Student: The target is the uncharacterized HTH-type transcriptional regulator MJ1325 from Methanocaldococcus jannaschii.

Target sequence: MEKYEKAAEIFKAFGDPTRLMILKLLAENGSMCVCKIIDELKKPQPTISHHLNILKKAGIVKARKEGTWNFYYIVDDRVKEIIKLVDEL

Starting minibinder: ESPKELLRRYYRAFVRRNPENVGEASRVFERAMRLVERPDEEALREIQRAFDELAAAVDDEEDSELVDGMAFYALKTVRERLEARAAQ

Here is the predicted structure of the unmutated complex.
């Protein structure tokens, strides 16, 4: 039962076009600083930061600060496989 | 919106959230603006160093992301100007 609750949280986090585009960028590039994501998607900073926080709280991505840079990366390779399937739609 | 305009927008957002830190942020921003106006081989490294110093003084995650944005667009401005110069 606990596994299905966690899985439901993950799929709720996938249920947004912007969050799927963020995950696609991270899957393609490994990790990216937050402003690179904003620049690629051409969305306001508060919007991207909001979506990254949702993905982080769902356990899908983690953040790593290196000096100036706030890098985000996908923590589970299975998420990357799901994104590949989305690209086939 | 140009990278230089985005740099200014990130700076304004940062100082709005951090009015007590305007002095330090202002010094870093003005140094960055001078470097983006007259870029040389050292400009990328100097900009990175200046924003690393500002980032080290910032604890809040949202403020840290604004510093990230300032640095990103300062570096992008320098890179674009150096590329334009090389294409002459």

Tutor: All structures and outcomes here are computed rather than measured, with each effect drawn from a comparison of predicted interfaces.

Student: Does A55Y in the binder leave binding intact?

Tutor: No, it severely impairs predicted binding. A55, in helix 3, rests against target T68 and makes a backbone hydrogen bond to target K65. With tyrosine there is no reliable bound structure, perhaps because the ring cannot fit so close to the target.

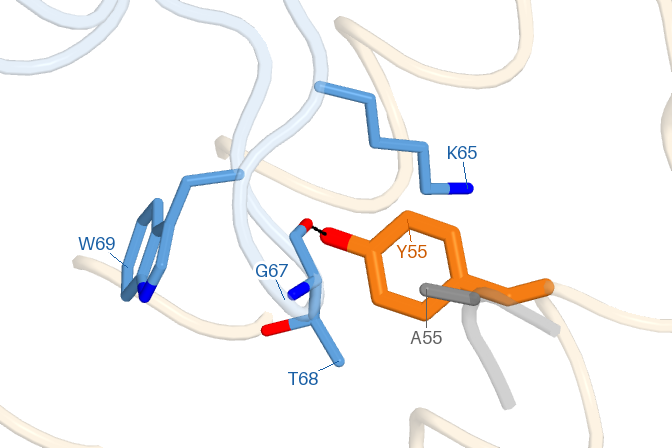
A55Y near target K65, T68 and W69, with the old side chain gray, the new one orange and target residues blue. Only one of the repeated predictions is pictured each time, with dashes for its possible hydrogen bonds; the discussion ignores those that don't recur across predictions.

Student: I'm deciding whether to order the D68E variant. Does it bind better or worse than the starting design?

Tutor: Better; predicted binding improves, making this the best design so far. D68, in helix 4, touches target V34, C35 and W69 and hydrogen bonds to N70. Glutamate keeps all that, adding contact with target C33 and hydrogen bonds to the backbone of V34 and C35. Its extra methylene probably brings the carboxylate within reach of those backbone amides.

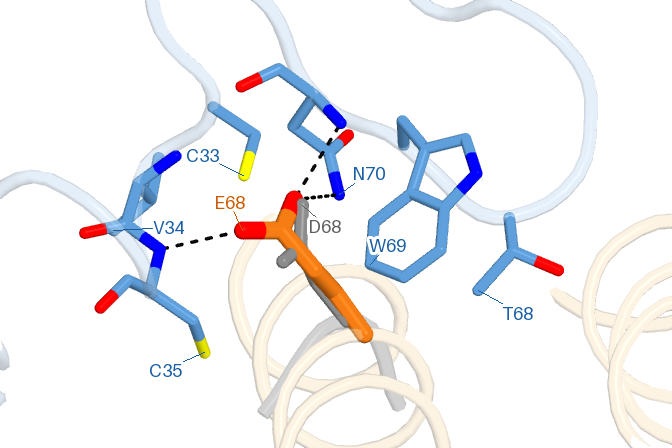
D68E among target C33, V34, C35, W69 and N70.

Student: True or false: combining D52Y, E65N, E68I and A71V weakens binding.

Tutor: True, predicted binding becomes far weaker, with no dependable pose. Binder D52 normally hydrogen bonds to target T68 and binder E65 to target S49, while binder A71 lies against target W69. Isoleucine cannot supply E68's side-chain hydrogen bonds, but any of the four mutations could contribute.

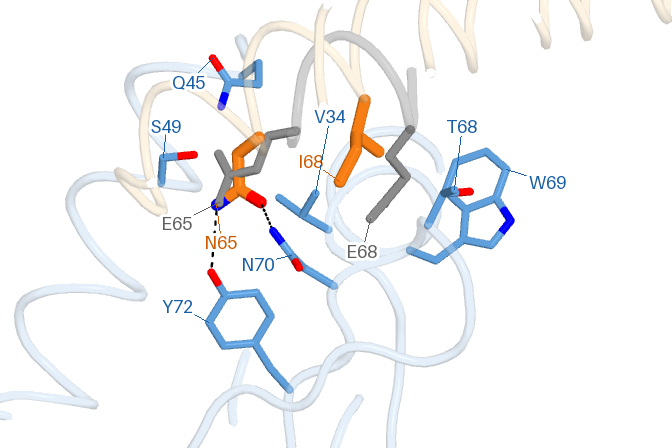
E68I and E65N near target V34, S49, W69 and N70.

Student: Do E20G, R31K and E68A leave binding intact?

Tutor: No, they impair modelled binding. Binder positions 20, in a loop, and 31, in helix 2, make no lasting target contact before or after. Alanine at 68 gives up glutamate's hydrogen bonds and only grazes the site, making it the likeliest cause. The salt bridge from binder E61 to target K56 also disappears.

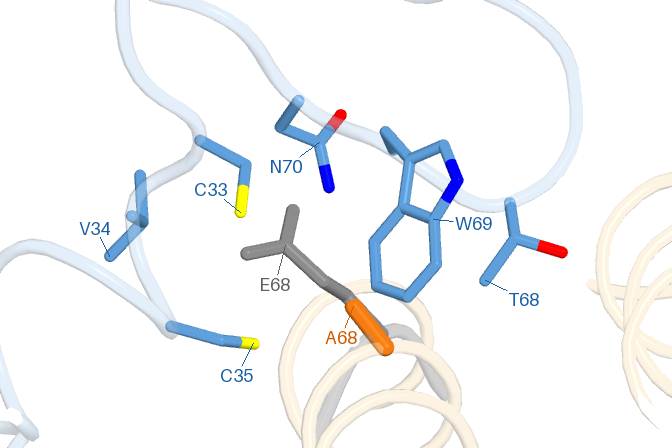
E68A beside target C35, T68, W69 and N70.

Student: Would a variant with Q48L, S64H and A71F bind better or worse than the best design so far?

Tutor: Much worse; predicted binding drops and the binder's placement becomes uncertain. Binder Q48 hydrogen bonds to target T68 and W69, which leucine's side chain cannot do. Binder S64 bonds to target N70 and binder A71 touches target W69, so rings there may crowd that strand. Their separate effects are unknown.

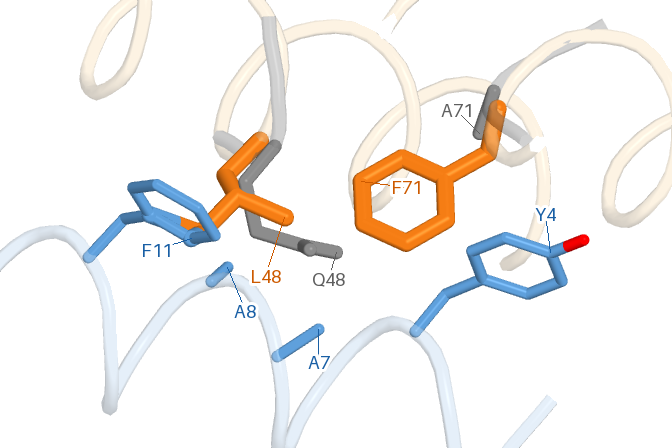
Q48L and A71F with target Y4, A7, A8 and F11, the old binder overlaid on the new pose.

Student: True or false: E68S makes this a weaker binder.

Tutor: True, it is predicted to become weaker. Serine hydrogen bonds to target N70 and the backbone of T68, but loses glutamate's hold on C33, V34, C35 and W69. The bond from binder Q48 to target W69 goes too. Polarity without reach seems insufficient here.

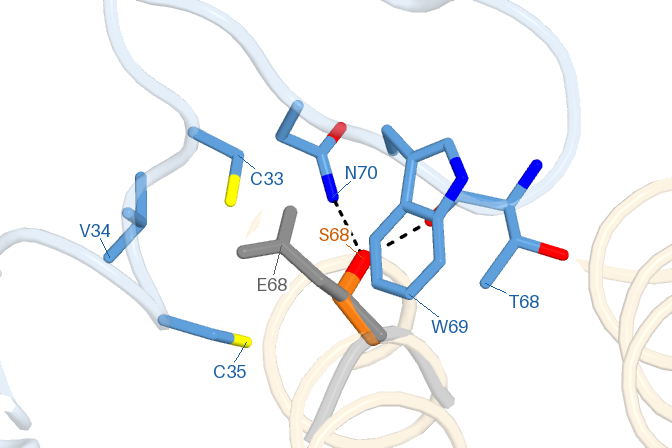
E68S near target V34, C35, T68 and N70.

Student: Is binding intact after F51Y, E61Y and A71K?

Tutor: No, computed binding is badly impaired, and no trustworthy complex emerges. Tyrosine lacks the charge for binder E61's salt bridge to target K56, and lysine puts a long, charged chain where binder A71 meets target W69. Either could hurt, as could changing binder F51, whose backbone bonds to target T68.

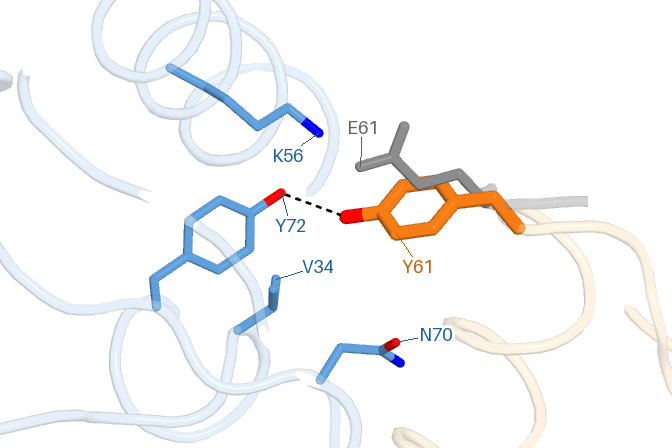
E61Y beside target V34, K56, N70 and Y72.

Student: I'm considering ordering V28A, V58I, E65Q and L82I together. Better or worse?

Tutor: Slightly better in the prediction, so all four carry forward. In helix 4, Q65 retains glutamate's contacts with target V34 and S49, and adds packing against N70 and a hydrogen bond to Q45, though binder S64 loses a bond to target N70. An amide can both donate and accept hydrogen bonds, which may help, but this mutation is not isolated. Binder loop residue 58 keeps its backbone bond to target K65, while 28 and 82 have no stable target contacts.

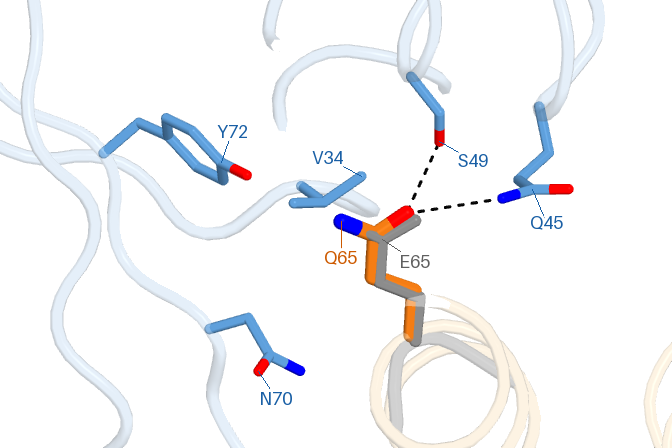
E65Q among target V34, Q45, S49 and N70.

Student: True or false: Y10H, Q65H and E68F together weaken binding.

Tutor: True, expected binding is far weaker, without a reliable pose. Binder Y10, in helix 1, normally lies against target C35 and Q45, while binder Q65 and E68 supply hydrogen bonds. Phenylalanine cannot replace the carboxylate's bonds, and the histidines may also fit poorly.

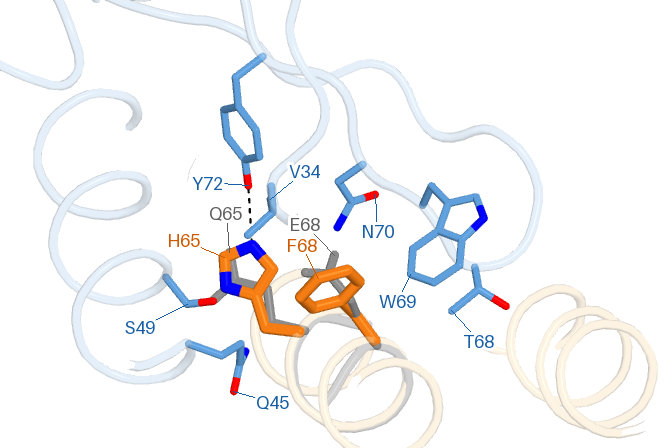
E68F and Q65H with target V34, Q45, S49 and N70, the old binder overlaid on the new pose.

Student: Do F14Y, Q48E and E68D leave binding intact?

Tutor: No, they impair predicted binding. Aspartate at 68 loses the bonds to the backbone of target V34 and C35. Glutamate at 48 loses glutamine's bonds to target T68 and W69 and merely brushes T68. Both losses plausibly matter. Binder position 14, in helix 1, has no consistent target contact either way.

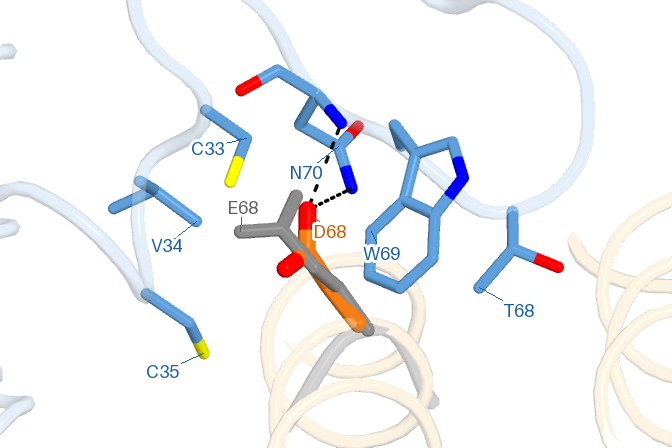
E68D beside target C33, V34, C35 and N70.

Student: Suppose I order F14Y, V22I and L66N together. Is that better or worse than the best design so far?

Tutor: Better; modelled binding improves, and all three are kept. The contacts do not explain why. Binder positions 14 and 22, in helices 1 and 2, form no steady contacts, and 66, in helix 4, only skims target Q45 as either residue. Binder Q65 even loses its packing against target N70.

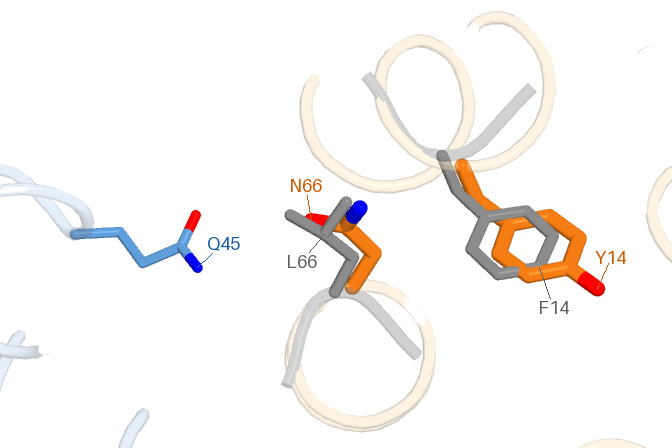
L66N and F14Y with target Q45.

Student: True or false: adding E61Q, V67H and E68V makes a weaker binder.

Tutor: True, it is predicted to be far weaker, with no convincing placement. The variant removes two binder carboxylates, one pairing with target K56 and the other bonding to target V34, C35 and N70. Histidine also adds bulk where binder V67 grazes target T68. The blame cannot be divided among them.

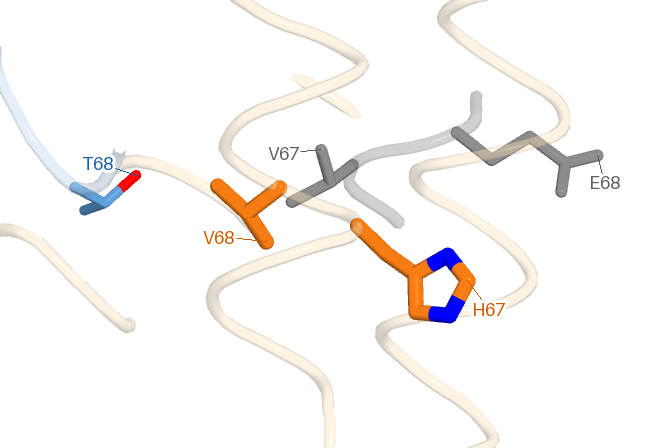
E68V and V67H with target T68, the old binder overlaid on the new pose.

Student: Does binding stay intact with A25V, E61D, Q65E and Y73F?

Tutor: No, predicted binding declines. D61 loses the salt bridge to target K56 and the hydrogen bond to target Y72, plausibly because aspartate is too short. Binder Q48 also loses its hydrogen bonds. The other mutations show less, though they may contribute: E65 still bonds to target Q45 and S49, position 73 stays in faint contact with target D39, and 25 has no steady contact.

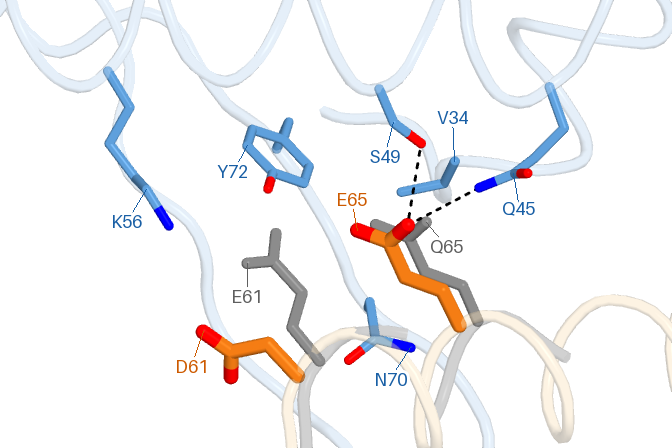
Q65E and E61D near target Q45, S49, K56 and Y72.

Student: What about ordering L6K? Does it bind better or worse?

Tutor: Neither, predicted binding is about the same, so L6 stays. Neither side chain engages the target consistently from this spot in helix 1. Elsewhere, binder Y10 gains a hydrogen bond to target Q45, while binder Q65 loses one to target S49.

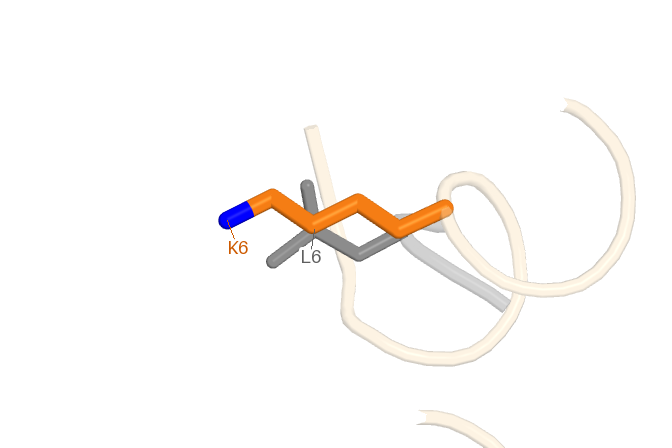
L6K, with no target residue close enough to be drawn.

Student: True or false: E68M weakens binding.

Tutor: True, computed binding becomes far weaker, and the pose is unresolved. Methionine has length but no carboxylate to bond with target V34, C35 and N70. Since serine retains a pose, a long nonpolar chain against these polar groups may be more disruptive than a gap.

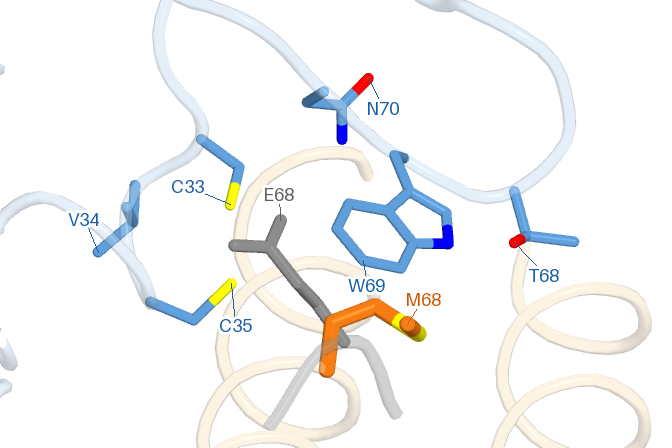
E68M near target C33, V34, C35, W69 and N70.

Student: Do F51T, D52Q, S64Q and N66Q leave binding intact?

Tutor: No, they greatly impair predicted binding, leaving no reliable complex. Binder F51 and D52 normally hydrogen bond to target T68, binder S64 bonds to target K65 and N70, and binder N66 brushes target Q45. Reshaping these side chains may spoil the fit around the target's T68 loop, but no single cause is identifiable.

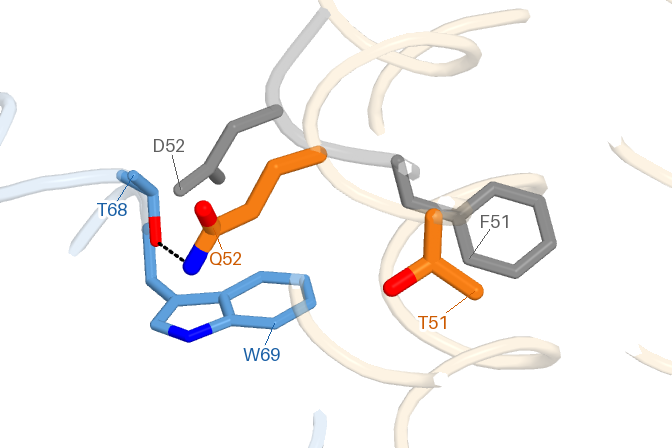
D52Q and F51T with target T68 and W69, the old binder overlaid on the new pose.

Student: Which design is best overall?

Tutor: The one carrying F14Y, V22I, V28A, V58I, E65Q, L66N, D68E and L82I. It is predicted to bind far better than the start, with a confidently modelled interface.

Final sequence: ESPKELLRRYYRAYVRRNPENIGEASRAFERAMRLVERPDEEALREIQRAFDELAAAIDDEEDSQNVEGMAFYALKTVRERIEARAAQ

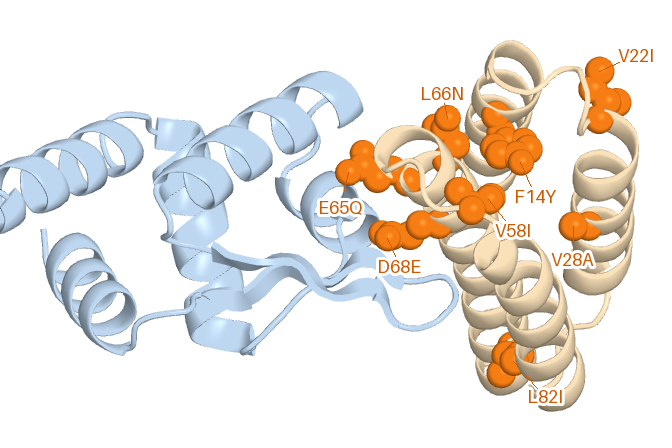
The final complex, with the target pale blue, the binder pale orange and side chains that differ from the start as orange spheres.

Student: What does this target want from a binder?

Tutor: The predictions most clearly favor glutamate at binder position 68, apparently because it combines the reach and hydrogen bond acceptors to engage target N70 and the backbone of V34 and C35. They also favor alanine over tyrosine at 55, beside target T68.

Evidence from combined mutations is less certain. It favors glutamine at 48 for target T68 and W69, glutamate at 61 for target K56 and Y72, and perhaps glutamine at 65 for target Q45 and S49. It also supports keeping the binder's hydrogen-bonding D52 and small S64 and A71. Binder F72 and L75 give target W69 hydrophobic cover, and binder K76 pairs with target D39, though no variant tests those three.

The predictions argue against shortening the acidic side chains at 61 and 68, making 68 hydrophobic, or adding bulk against the target's stretch from K65 to N70.